Biochemist: Which surface of the target does this antibody Fv cover?

Structural biologist: A patch of loops on the enamine deaminase RidA, mixing prolines and glycines with charged and polar side chains. The structures and binding changes here are all computed, and none is confirmed by measurement.

Biochemist: Here are the sequences, numbered sequentially along each chain rather than by an antibody scheme.

Target: MPLLRKQYPDIAPAGPTYSRSVIAGNMMFISGCTARGTDSQGKSMLEQLDVTLGRLVAVAAAEGAGPGSFAKITCFVTSIADYQLDSDRLEELFATHFQEEYPANSLIEISALAEPGLDVEVEAVVILE

Starting heavy and light chains: VH: QVQLQESGPGLVKPSETLSLTCTVSGFPVDSGGWHWVRQAPGKGLEWLGVIFGGKKPYYNTPFTSRLTISVDTSKNQFSLKLSSVTAADTAVYYCARLKEETLVHWGQGTLVTVSS VL: EIVLTQSPDFQSVTPKEKVTITCRASQSVQYSLHWYQQKPDQSPKLLIKHASTLESGIPSRFSGSGSGTDFTLTINSLEAEDAATYYCQQSQSLPYTFGQGTKLEIK

Modelled complex:
Amino acid sequence: MPLLRKQYPDIAPAGPTYSRSVIAGNMMFISGCTARGTDSQGKSMLEQLDVTLGRLVAVAAAEGAGPGSFAKITCFVTSIADYQLDSDRLEELFATHFQEEYPANSLIEISALAEPGLDVEVEAVVILE
Amino acid sequence: QVQLQESGPGLVKPSETLSLTCTVSGFPVDSGGWHWVRQAPGKGLEWLGVIFGGKKPYYNTPFTSRLTISVDTSKNQFSLKLSSVTAADTAVYYCARLKEETLVHWGQGTLVTVSS
Amino acid sequence: EIVLTQSPDFQSVTPKEKVTITCRASQSVQYSLHWYQQKPDQSPKLLIKHASTLESGIPSRFSGSGSGTDFTLTINSLEAEDAATYYCQQSQSLPYTFGQGTKLEIK
Repeated sequence: MPLLRKQYPDIAPAGPTYSRSVIAGNMMFISGCTARGTDSQGKSMLEQLDVTLGRLVAVAAAEGAGPGSFAKITCFVTSIADYQLDSDRLEELFATHFQEEYPANSLIEISALAEPGLDVEVEAVVILE
Repeated sequence: QVQLQESGPGLVKPSETLSLTCTVSGFPVDSGGWHWVRQAPGKGLEWLGVIFGGKKPYYNTPFTSRLTISVDTSKNQFSLKLSSVTAADTAVYYCARLKEETLVHWGQGTLVTVSS
Repeated sequence: EIVLTQSPDFQSVTPKEKVTITCRASQSVQYSLHWYQQKPDQSPKLLIKHASTLESGIPSRFSGSGSGTDFTLTINSLEAEDAATYYCQQSQSLPYTFGQGTKLEIK
């Protein structure tokens, strides 16, 4: 089974050592997205999460998959306290981006991300038709 | 429309601190990335540093001990301070705004001369 | 730090000619390479973003190509107003870096 390796520089530019997505049959693996290079870099964690989830959904949409096709995400955050600071806003963000068809999810606290001002990174597995 | 304008003294004595302010209109300075770039006379562009979200700076390696970038949200300004200057710091200084990983909006630039 | 090396440093050119400027990165920047034009006594102006995307308002005679470590800026039919210094710049990693510049003059 050949792997399809793709880049989406207009949606979420990737670095030189990974692909933005890898497609194996009907499974699409999306490398971790952040708010890097956007106006939300340096803003609150939930403002960054909004951009980050939007990038994931747009990358999946480039392959014809909607928000309900997300099987798994993993959220890496620099502070679980900041992630949970506004639970109503957090619920609203997830409902908006996934249209209430939520993926499986893991939440993990980490010490840092690649650039100053980044506080959340999310990777995904999407099921293609 | 976003506009940036540098201001500050055009002459600074050696060993003193160079201090410049960039006044921003049309976009809040506590959002996005705000950069300083300089150009010595007849030379190329040199990236100095950035501040993200008004509080997360990163400085180019040669300047980490001398450079401070800060924000004043009440005036919608960001600033550069470069301590212990020498004649090598004589340059045109530009402020710039990052958009889509590119420096799209630039100030007009201001020449700072380091001389006795 | 990612070093960008441009070639040539200087070129004297005739109007209507095709001009090619290269930029080589010391390590891969994938598509995060941008081109700026700077005329005398002016601020730099963005021409090409992400290797090949033309910035709004830039004439179509400008184009960019490449990925990874090798990039090219092309002016397909040079105009007199294109006499300027051209810089490549990478945004793959902090610190951002610029190439040393390529100055184009009209013969």

Would swapping the starting design for light S28Y improve our hit?

Structural biologist: No, a large setback is predicted. In CDR-L1, serine and tyrosine both rest against target P16. The ring may be too bulky there, but the contacts don't explain the loss.

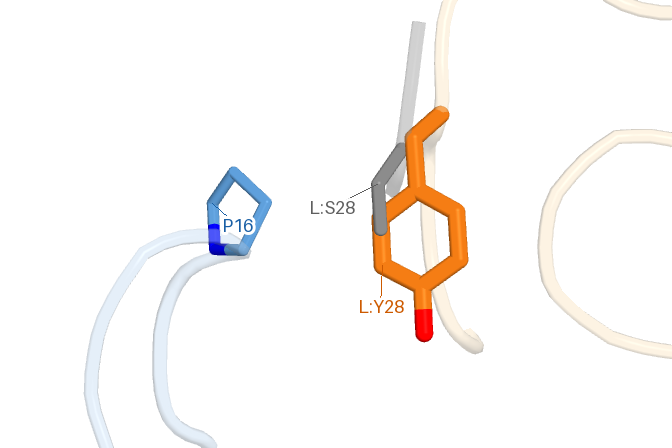
Light S28Y beside target P16, with the old side chain gray, the new one orange and target residues blue. The close-ups each come from a single predicted structure, whose polar contacts are dashed; the description keeps to bonds found in a majority of the models.

Biochemist: Would light Y31I be preferred over the current lead?

Structural biologist: No, the lead is predicted to bind far better. This CDR-L1 tyrosine lies against target Q7, while the isoleucine design cannot be placed reliably on the target. Perhaps a branched side chain cannot replace the flat ring.

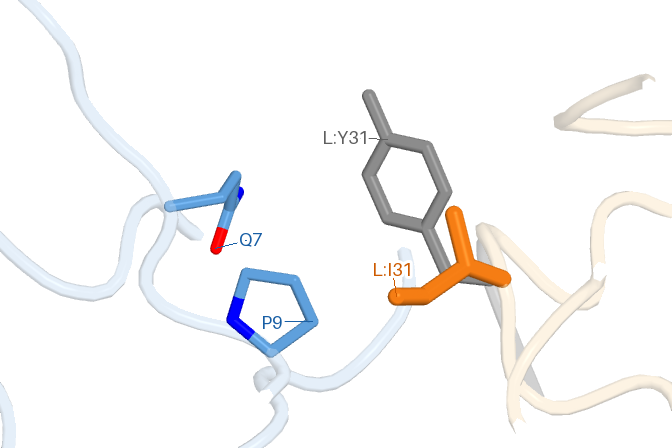
Light Y31I with target Q7 and P9.

Biochemist: Suppose light S32F were present. Would this be a poorer binder?

Structural biologist: Yes, much poorer in the prediction. The serine only grazes target P13, and with phenylalanine no dependable binding arrangement emerges. A faint contact need not mean there is room for a ring.

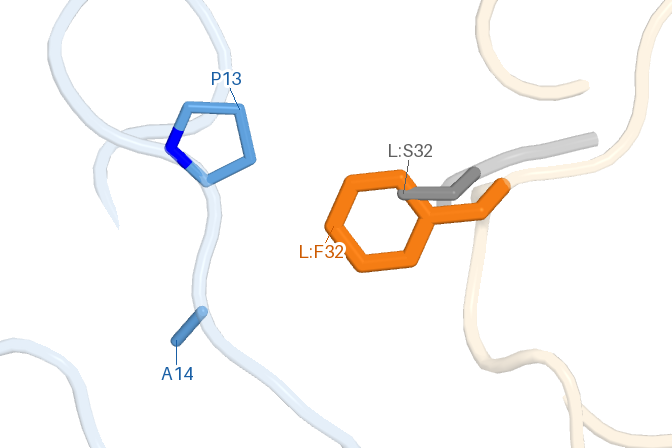
Light S32F near target P13 and A14.

Biochemist: Should I prioritize heavy F27Y + F52N?

Structural biologist: No, predicted binding falls. In CDR-H1, tyrosine keeps phenylalanine's contact with target D39 and adds a hydrogen bond to it. In CDR-H2, F52 touches target Q41 and P116, whereas asparagine reaches only Q41. Losing the ring against proline may outweigh the new bond, though neither mutation is isolated.

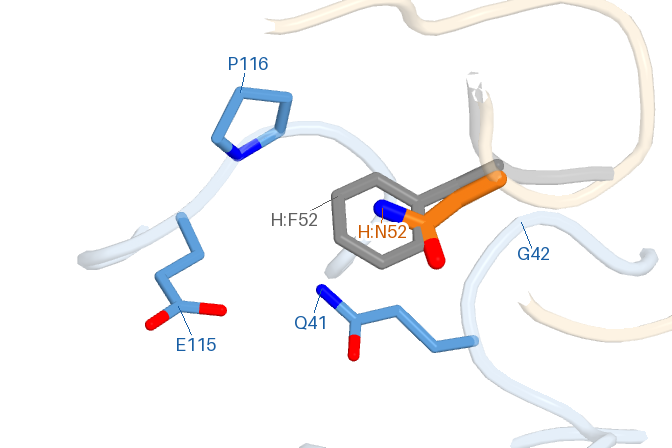
Heavy F52N with target Q41, G42, E115 and P116.

Biochemist: Which way does affinity move with light L94N?

Structural biologist: Sharply downward, as modelled. This CDR-L3 leucine sits against target E115, and the asparagine design has no trustworthy placement. Glutamate has a nonpolar stem, which may suit leucine better than a polar amide.

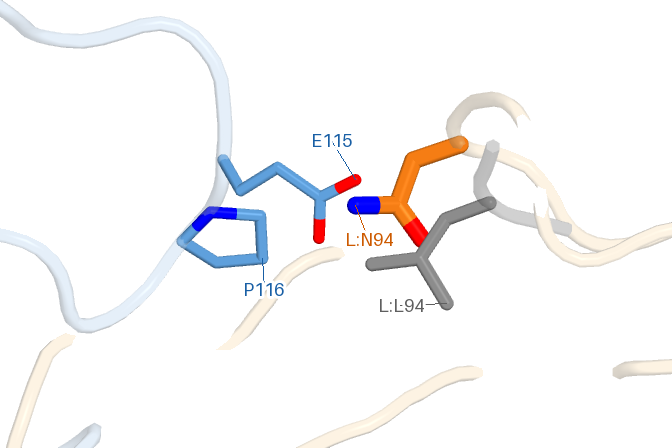
Light L94N beside target E115 and P116.

Biochemist: Would switching to heavy D30K improve on the current lead?

Structural biologist: No, expect a major setback. The CDR-H1 aspartate just brushes target K43, and the lysine design's position on the target is uncertain. Replacing a negative charge with a positive one near K43 could turn attraction into repulsion.

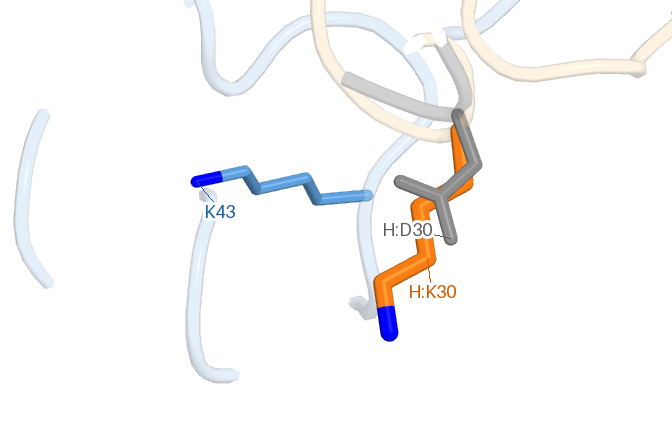
Heavy D30K near target K43.

Biochemist: Would light S32T be the better choice for engaging RidA?

Structural biologist: No, the prediction strongly favors the current lead, still the starting design. Serine skims target P13, and threonine leaves no reliable complex to inspect. Since phenylalanine also fares badly, I infer that this position tolerates little extra bulk.

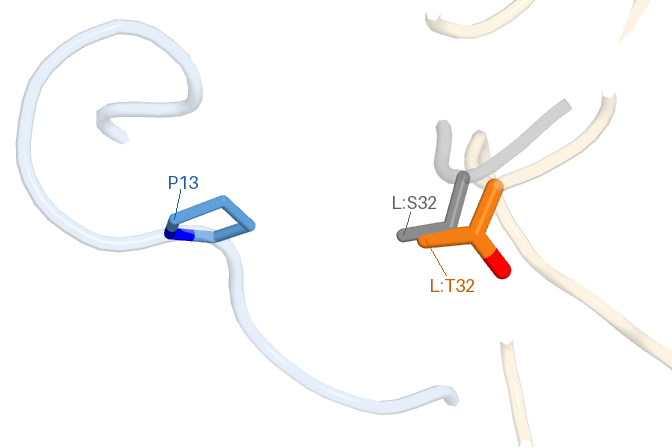
Light S32T beside target P13.

Biochemist: Suppose we had light Q30L. Would binding suffer?

Structural biologist: No, it is predicted to improve, and this becomes the current lead. The CDR-L1 glutamine hydrogen-bonds to target Q7 and the G15 backbone, and touches G15. Leucine gives up those bonds but lies across Q7, A14, G15 and P16, while light H50 gains contact with target P13. The alanine, glycine and proline stretch probably rewards nonpolar coverage more than hydrogen bonds that water could also supply.

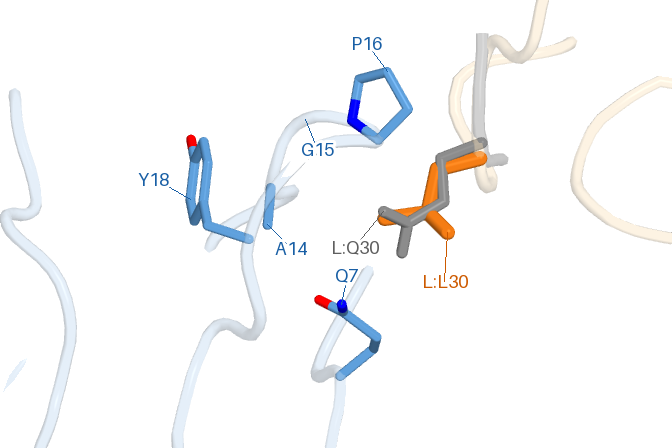
Light Q30L with target Q7, A14, G15, P16 and Y18.

Biochemist: Is adding light Q92E a priority?

Structural biologist: Not particularly; computed binding is about the same, so the lead stands. Either CDR-L3 residue touches target P16 and hydrogen-bonds to target R36 through its own backbone. The added charge makes no salt bridge, which may explain the indifference.

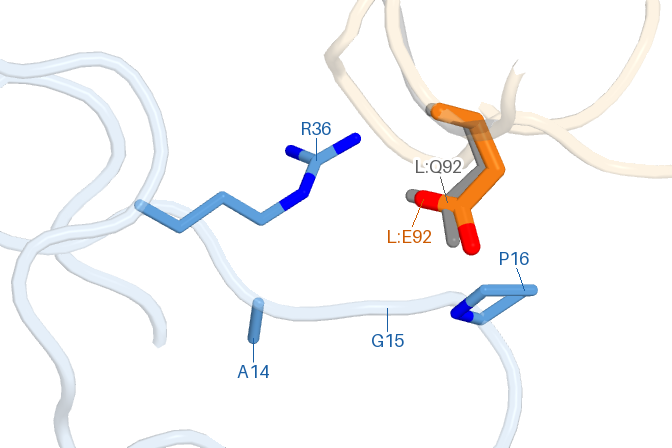
Light Q92E with target A14, G15, P16 and R36.

Biochemist: Where does affinity go with heavy F27R + light L30F?

Structural biologist: Far down, by prediction. Arginine keeps the contact with target D39 and adds a salt bridge, while phenylalanine touches the same residues as leucine. Elsewhere, heavy K55 gains target G42 and a salt bridge to D119, and light L94 gains P116. However, heavy L98 loses target G37, light Y31 loses Q7 and light H50 loses P13. The interface seems to shift, and I cannot blame either mutation alone.

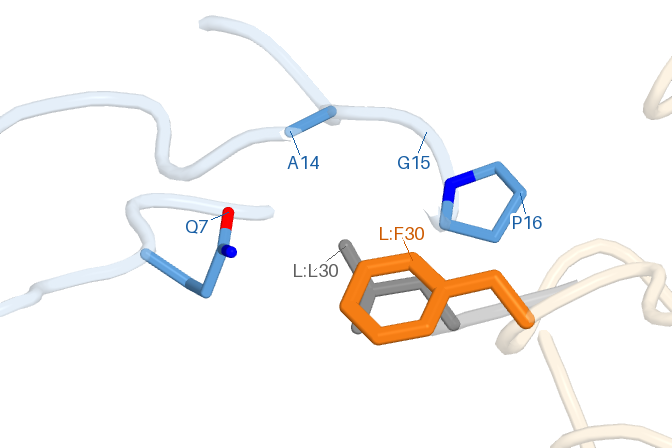
Light L30F with target Q7, A14, G15 and P16.

Biochemist: Would trading the current lead for heavy L98R be an improvement?

Structural biologist: No, it is a predicted setback. This CDR-H3 leucine rests on target G37; arginine instead hydrogen-bonds to Q41 and forms a salt bridge with E115. Heavy K55 also picks up target G42, the K43 backbone and D119. Yet light L30 loses target A14, and light H50 loses P13. The new polar contacts may not repay the lost packing and the cost of burying a charge.

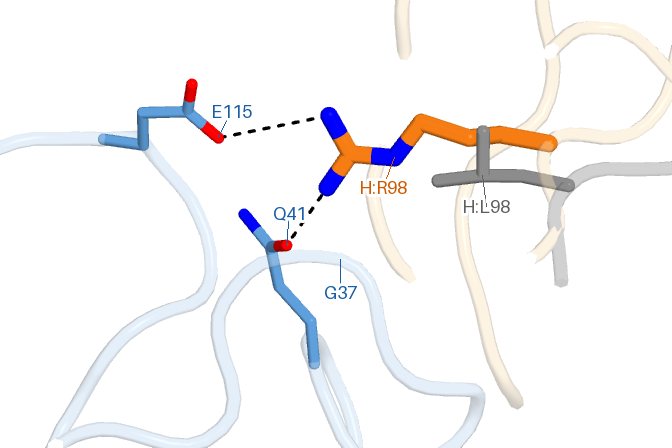
Heavy L98R with target G37, Q41 and E115.

Biochemist: Would heavy E101W + light H50R be preferred?

Structural biologist: No, the current lead is expected to bind far better. Heavy E101 touches target P13, forms a salt bridge with R36 and bonds backbone to backbone with G37. Light H50, in CDR-L2, lies against target P9 and P13. The mutated design has no credible fit. Removing an acid and adding a base near target R36 may be unfavorable, but the mutations' effects cannot be separated.

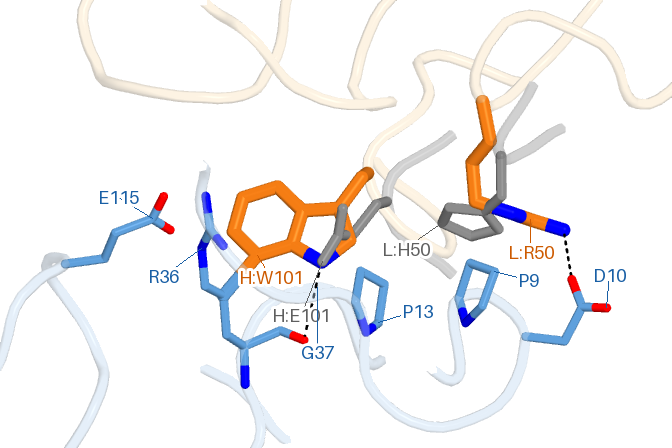
Heavy E101W + light H50R with target P9, D10, P13, R36, G37 and E115.

Biochemist: Suppose heavy K56Y were present. Would the binder be weaker?

Structural biologist: No, stronger as modelled, so it joins light Q30L in the current lead. The CDR-H2 lysine touches only target P116, whereas tyrosine covers G42, P116 and G117. A flat ring plausibly suits proline and the exposed backbone of glycines. Light H50 loses target P13 here too, so that contact appears dispensable.

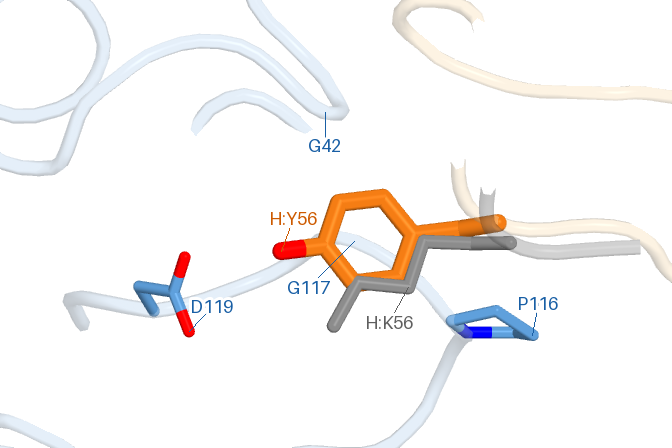
Heavy K56Y with target G42, P116, G117 and D119.

Biochemist: Should I prioritize heavy L98Q + light Q92E?

Structural biologist: Yes, predicted binding rises, and both are carried forward. Heavy Q98 replaces leucine's packing on target G37 with a hydrogen bond to its backbone. Light E92 keeps glutamine's contacts with target P16 and R36. Light Q92E alone changes little in an earlier lead, which points toward heavy L98Q, but no design tests that mutation by itself.

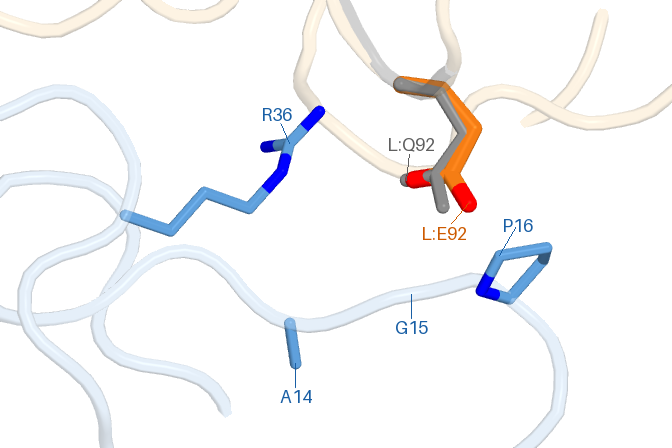
Light Q92E beside target A14, G15, P16 and R36.

Biochemist: Which design is best overall?

Structural biologist: The one with heavy K56Y + L98Q and light Q30L + Q92E, predicted to bind far better than the start, with a confidently modelled interface.

Its sequence: VH: QVQLQESGPGLVKPSETLSLTCTVSGFPVDSGGWHWVRQAPGKGLEWLGVIFGGKYPYYNTPFTSRLTISVDTSKNQFSLKLSSVTAADTAVYYCARQKEETLVHWGQGTLVTVSS VL: EIVLTQSPDFQSVTPKEKVTITCRASQSVLYSLHWYQQKPDQSPKLLIKHASTLESGIPSRFSGSGSGTDFTLTINSLEAEDAATYYCQQSESLPYTFGQGTKLEIK

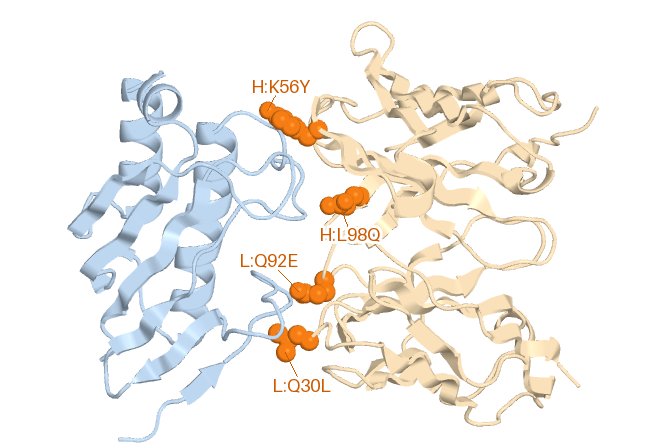
The whole final complex, with the target pale blue, the binder pale orange and side chains that differ from the start as orange spheres.

Biochemist: So what does this target want from a binder?

Structural biologist: The predictions favor close coverage of its proline and glycine loops: leucine at light 30 across target A14 to P16, and aromatic rings at heavy 52, 56 and 58 around target P116. Between those patches they favor polar partners, with heavy E101 pairing with target R36, heavy R97 with target D39, and probably a neutral amide at heavy 98 for the target's G37 backbone. Light 92 accepts glutamine or glutamate.

They also favor keeping the small serines at light 28 and 32, the ring at light 31, the leucine at light 94 and the acid at heavy 30. Be wary of added positive charge: every design introducing lysine or arginine, alone or with another mutation, is predicted to bind worse, even when it gains salt bridges.